Swapping residues in an antibody Fv against a bacterial RNA-binding S4 domain-containing protein

Target (its residues carry no prefix): MNEVRIKDAYIKLDQALKLSGACDLGSDAKYAIQGGKVSVNGEVEERRGRKLHPGDCFSFDGHDYRIVGA

Starting Fv (H: for heavy, L: for light, each chain numbered sequentially): VH: QVQLVQSGGEVKKPGASVKVSCKASGYTFTDDYISWVRQAPGQGLEWMGWINPDYDAINYEQKFQGRVTMTTDTSTGTAYMELRSLTSDDTAVYYCARAKEIKYGGDAGRFMDVWGQGTTVTVSS VL: DIQLTQSPDSLAVSLGERATINCKSSQSFTFFPYAEKRLAWYQQKPGQPPKLLIYWASDRASGVPDRFSGSGSGTDFTLTISSLQAEDVAVYYCQQKRFATLTFGGGTKVDIK

Every structure here is predicted, and every binding outcome is inferred from those predictions, with nothing measured.

1. The first mutant pairs H:Y33D in CDR-H1 with H:Y55F in CDR-H2, where the tyrosines rest against G21 and L19 respectively. Predicted binding seems far weaker than for the starting design. No reliable complex emerges, so there are no new contacts to read. Replacing a ring with a carboxylate beside G21 is the harsher change, but the pair can't be separated.

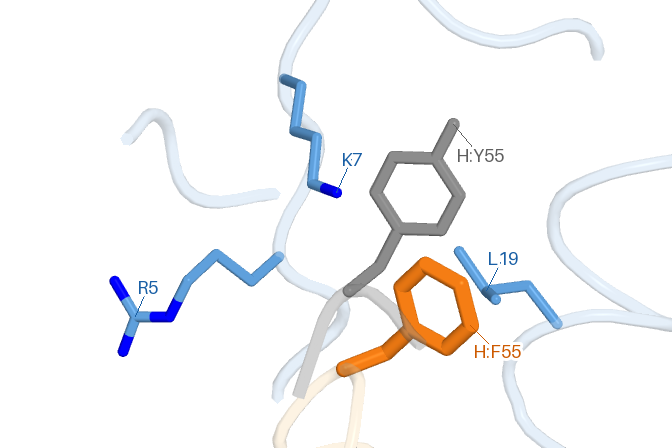
H:Y55F near target R5, K7 and L19, with the old side chain gray, the new one orange and target residues blue. Throughout, dashed lines are the polar contacts of just the one model drawn; a bond that most other predictions lack is treated as absent in the text.

2. H:A108K replaces a CDR-H3 alanine that touches L25. Binding holds about steady, per the model, so the starting design stays. The lysine still touches L25, while H:N59 settles against Y65, L:Y34 reaches L25 and L:F99 loses A22. The position seems to have spare room, but the charge finds no salt bridge.

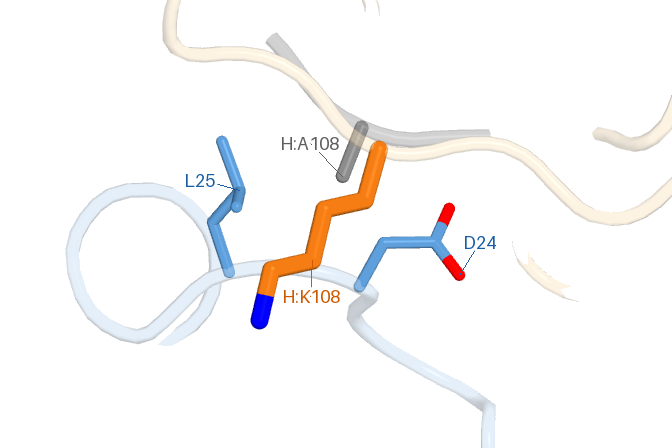
H:A108K with target D24 and L25.

3. Next are H:A57P and L:F99V. The CDR-H2 alanine contacts L19, and the CDR-L3 phenylalanine lies against A22, F60 and D61. With both swaps, recognition is expected to deteriorate badly. The model can't place this mutant with confidence. Proline could strain the loop and valine could leave a hollow where the ring was, so either might be responsible.

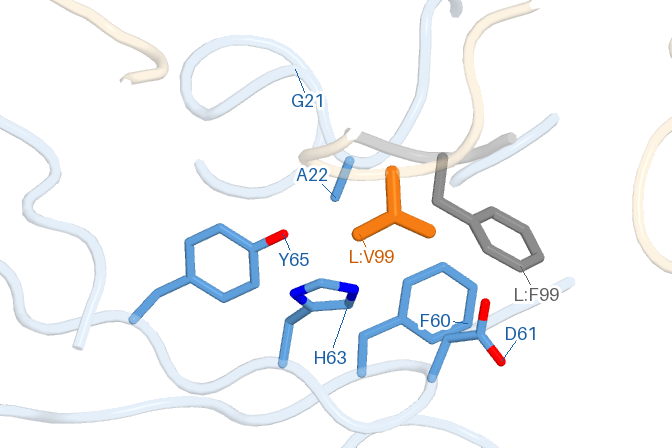
L:F99V with target G21, A22, F60, D61, H63 and Y65.

4. L:R38D changes a CDR-L1 arginine that forms salt bridges with D24 and D28. Computed binding seems far weaker than for the best design so far. No trustworthy binding mode remains. The likely reason is that the swap removes the attraction and also aims a negative charge at an acidic patch.

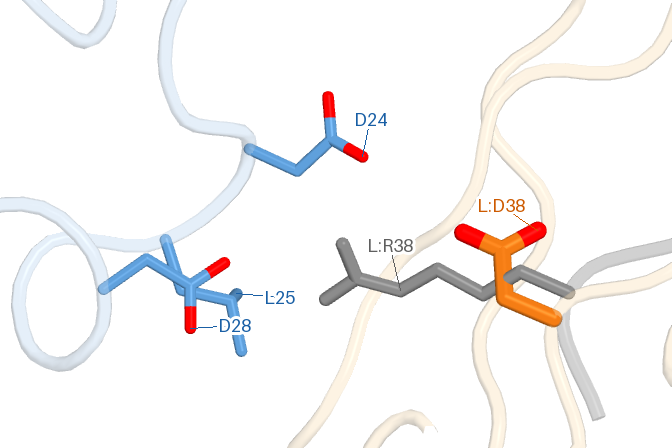
L:R38D with target D24, L25 and D28.

5. H:G106M and H:R110D both sit in CDR-H3, where the glycine only grazes L25 and the arginine only grazes D24. Binding drops sharply, per the model. The complex is too uncertain to interpret, and such faint original contacts explain little. An aspartate might repel D24, or the loop might need glycine's flexibility.

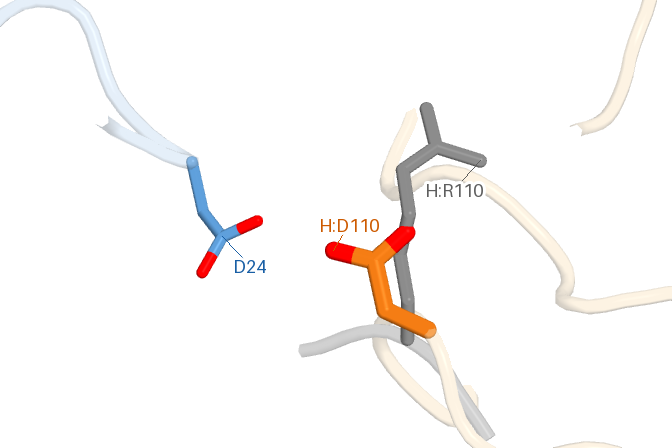
H:R110D near target D24, with the mutant overlaid on the earlier design's pose.

6. This mutant combines H:Y33H with L:K97H. The tyrosine leans on G21, while the CDR-L3 lysine hydrogen bonds to the G21 backbone and pairs with D24. Make these swaps and predicted recognition deteriorates severely. No dependable pose is found. Histidine is short and mostly neutral, so it probably can't do the lysine's job, though H:Y33H may contribute too.

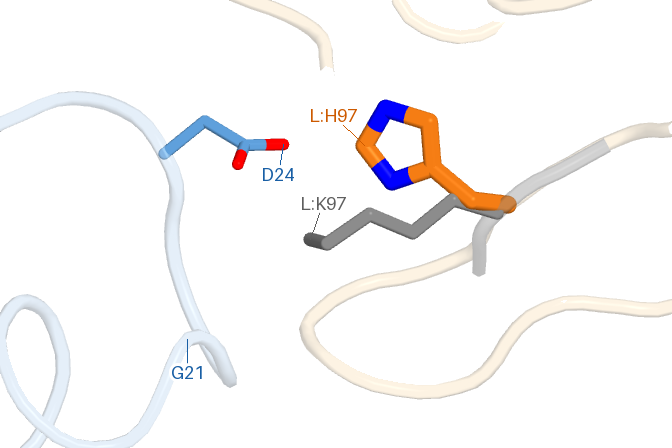
L:K97H near target G21 and D24, with the mutant overlaid on the earlier design's pose.

7. H:A57L enlarges the alanine next to L19, this time with no other swap. Modelled binding seems far weaker than for the best design so far, still the starting one. The docking is again unreliable. My inference is that this spot is too tight for leucine, and a need for something small and unobtrusive would also fit the proline result.

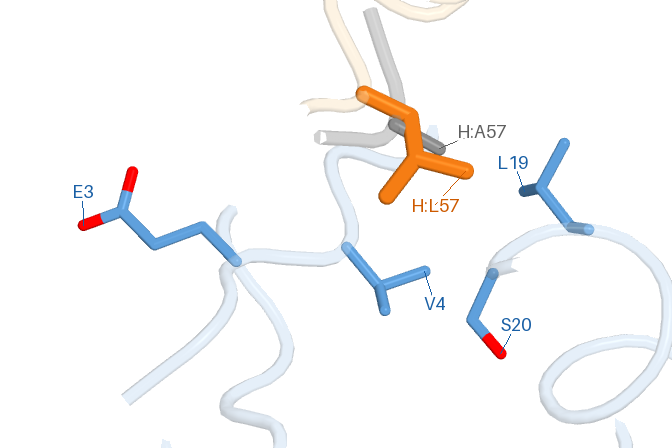
H:A57L with target E3, V4, L19 and S20.

8. L:R38F puts a ring in place of the arginine that bridges D24 and D28. Binding drops, per the model, and the swap is discarded. The phenylalanine rests against D24 without the salt bridges. Elsewhere, H:Y33 bonds to the L19 backbone, H:N59 settles against Y65 and L:F31 loses F60. Neutral costs less than negative did, which suggests that positive charge is what matters here.

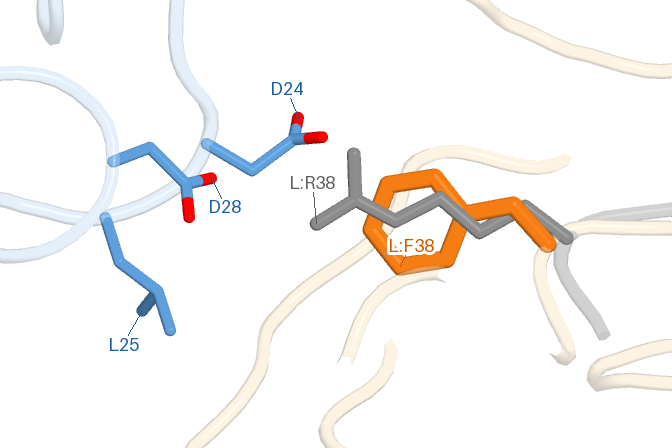
L:R38F with target D24, L25 and D28.

9. H:I58T alters a CDR-H2 residue whose contact is a backbone-to-backbone hydrogen bond with E3. Recognition is predicted to improve greatly, making this the best design so far. Threonine keeps that bond and adds hydrogen bonds to N2 and the E3 backbone. It is branched like isoleucine, but its hydroxyl probably suits this polar strand edge better. The wider interface shifts too: H:Y33 bonds to the K18 and L19 backbone and H:W50 to that of S20, while the L:F31 contact with F60, the L:F99 contact with A22 and the L:R98 salt bridge with D61 disappear.

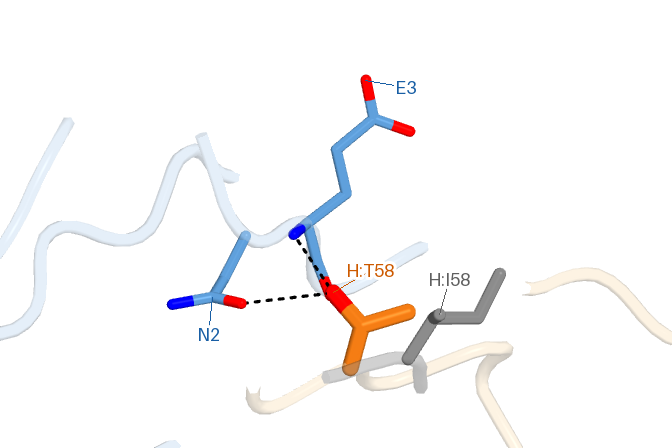
H:I58T with target N2 and E3.

10. On the H:I58T background, L:F31L trims a CDR-L1 ring that now only brushes Y31 on the target. Predicted binding seems about level with the best design so far, and the swap isn't kept. Leucine makes no lasting contact, so the ring was probably contributing little in this pose.

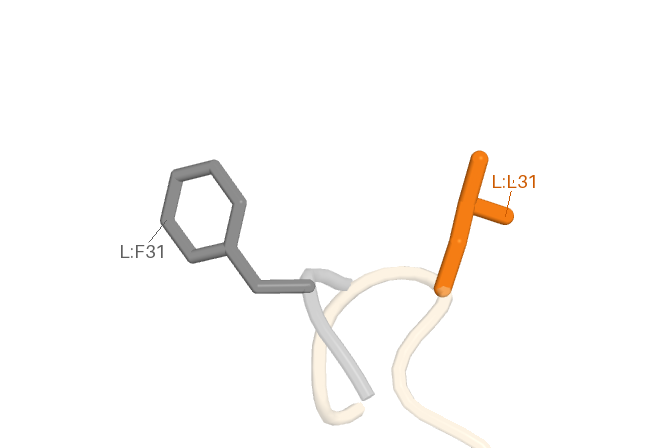
L:F31L, with the old binder overlaid on the new pose and no target residue close enough to draw.

11. H:Y55V shrinks a tyrosine that now lies against R5, I6, I11 and L19 and pairs backbone to backbone with R5. Binding drops, per the model, so the tyrosine stays. Valine keeps the backbone bond but, of that surface, covers only L19. H:Q65 gains a hydrogen bond to H63, while H:W50 loses its bond to S20 and L:A100 its bond to D61. Valine is probably too small for this largely hydrophobic patch.

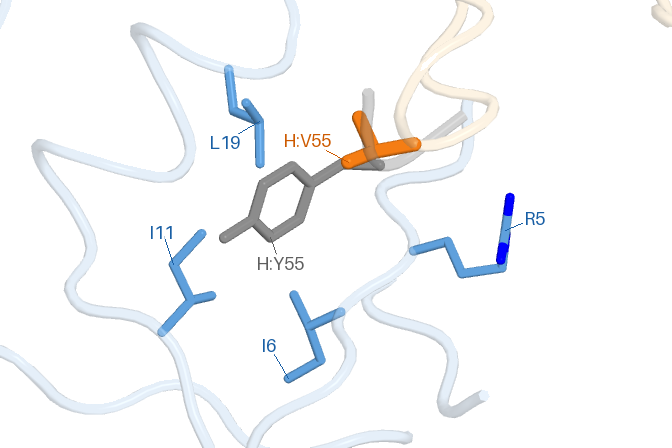
H:Y55V with target R5, I6, I11 and L19.

12. L:R98K and L:A100N go into CDR-L3 together. The arginine is at the fringe of D61, while the alanine nestles against A22, D61 and H63 and bonds to D61 through its backbone. With this pair, recognition is expected to deteriorate markedly, so neither is kept. The lysine stays at the fringe. Asparagine keeps A22 and H63 and adds hydrogen bonds to H63, Y65 and the F60 backbone, but lets go of D61, and L:Y34 loses L25. Crowding at L:100 is a plausible but unisolated cause. Extra hydrogen bonds don't guarantee a better design.

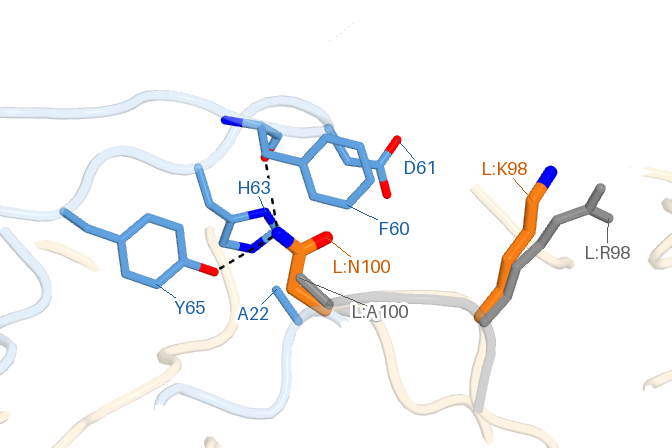
L:A100N and L:R98K with target A22, F60, D61, H63 and Y65.

13. H:Y33F removes the hydroxyl from a tyrosine that covers S20 and G21 and hydrogen bonds to the backbone of K18, L19 and G21. Computed binding seems stronger than before, and this becomes the best design so far. Phenylalanine keeps the packing without those bonds, while H:Y55 gains contact with K7 and L:Y34 with Y31. The contacts don't fully explain the gain. Perhaps burying the hydroxyl cost more than its bonds repaid, and a preference for a nonpolar ring would fit the aspartate and histidine mutants too.

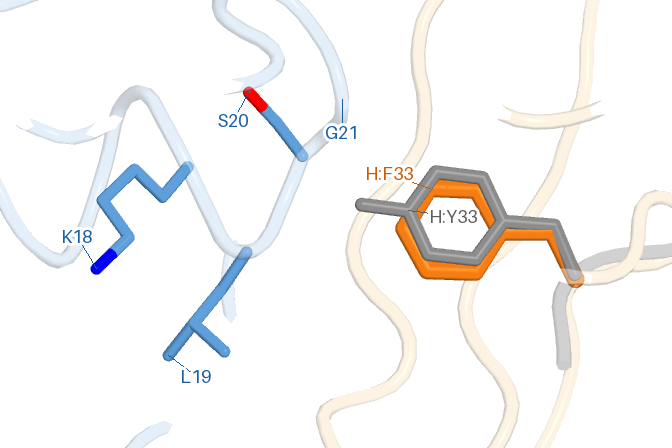
H:Y33F with target K18, L19, S20 and G21.

14. With H:I58T and H:Y33F in place, H:D54W replaces a CDR-H2 aspartate that forms a salt bridge with K7. Binding drops, per the model, so the aspartate stays. Tryptophan finds no stable contact, and neighbouring H:Y55 loses K7 as well. Bulk apparently can't substitute for the charge pair.

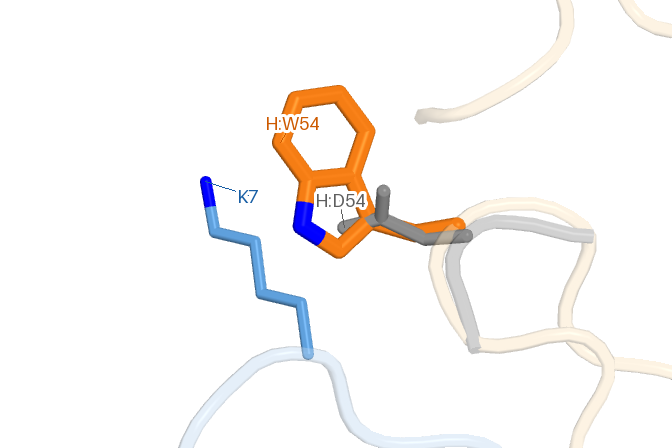
H:D54W with target K7.

15. H:I34L comes with L:F99W. The CDR-H1 isoleucine has no persistent target contact, and the phenylalanine lies against F60 and D61. Recognition is predicted to improve, and both swaps are kept. Leucine also stays off the target, whereas tryptophan holds F60 and D61 and extends to C23, D28, Y31, A32 and K37. L:Y34 gives up Y31. The larger ring filling this site is the likely explanation, consistent with the valine mutant, but an indirect effect of H:I34L can't be excluded.

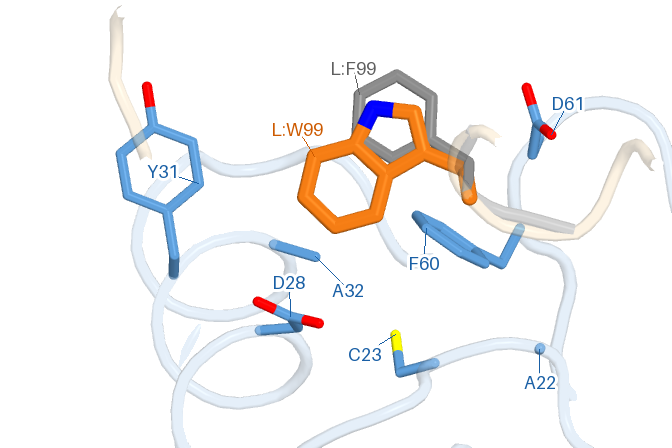
L:F99W with target A22, C23, D28, Y31, A32, F60 and D61.

The overall best carries H:Y33F, H:I34L, H:I58T and L:F99W. It has a confidently modelled interface and is predicted to bind far better than the start.

Final sequence: VH: QVQLVQSGGEVKKPGASVKVSCKASGYTFTDDFLSWVRQAPGQGLEWMGWINPDYDATNYEQKFQGRVTMTTDTSTGTAYMELRSLTSDDTAVYYCARAKEIKYGGDAGRFMDVWGQGTTVTVSS VL: DIQLTQSPDSLAVSLGERATINCKSSQSFTFFPYAEKRLAWYQQKPGQPPKLLIYWASDRASGVPDRFSGSGSGTDFTLTISSLQAEDVAVYYCQQKRWATLTFGGGTKVDIK

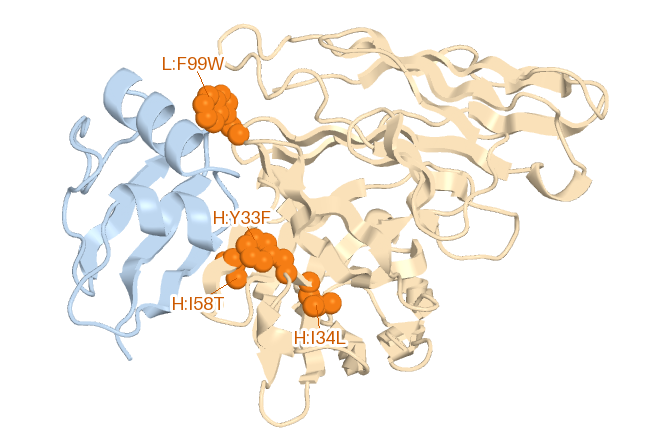
The final complex, target pale blue and binder pale orange, with side chains that differ from the start as orange spheres.

So what does this target want? Along its N-terminal strand, the predictions favor backbone pairing with E3 and R5, helped by threonine at H:58, the clearest single gain. Around it they favor a small residue at H:57, a large aromatic at H:55 over L19, and an acid at H:54 for K7. Over S20 and G21, they prefer phenylalanine to tyrosine at H:33.

At the acidic D24 and D28 patch, they favor arginine at L:38. On evidence from paired swaps only, they also favor lysine at L:97, tryptophan at L:99 between Y31 and F60, and alanine at L:100. H:108 and L:31 tolerated the swaps tried. The things to avoid, going by the models, are negative charge facing D24 and D28, bulk at H:57, shrinking the rings at H:55 or L:99, and trading the salt bridges at L:38 or H:54 for hydrophobic side chains.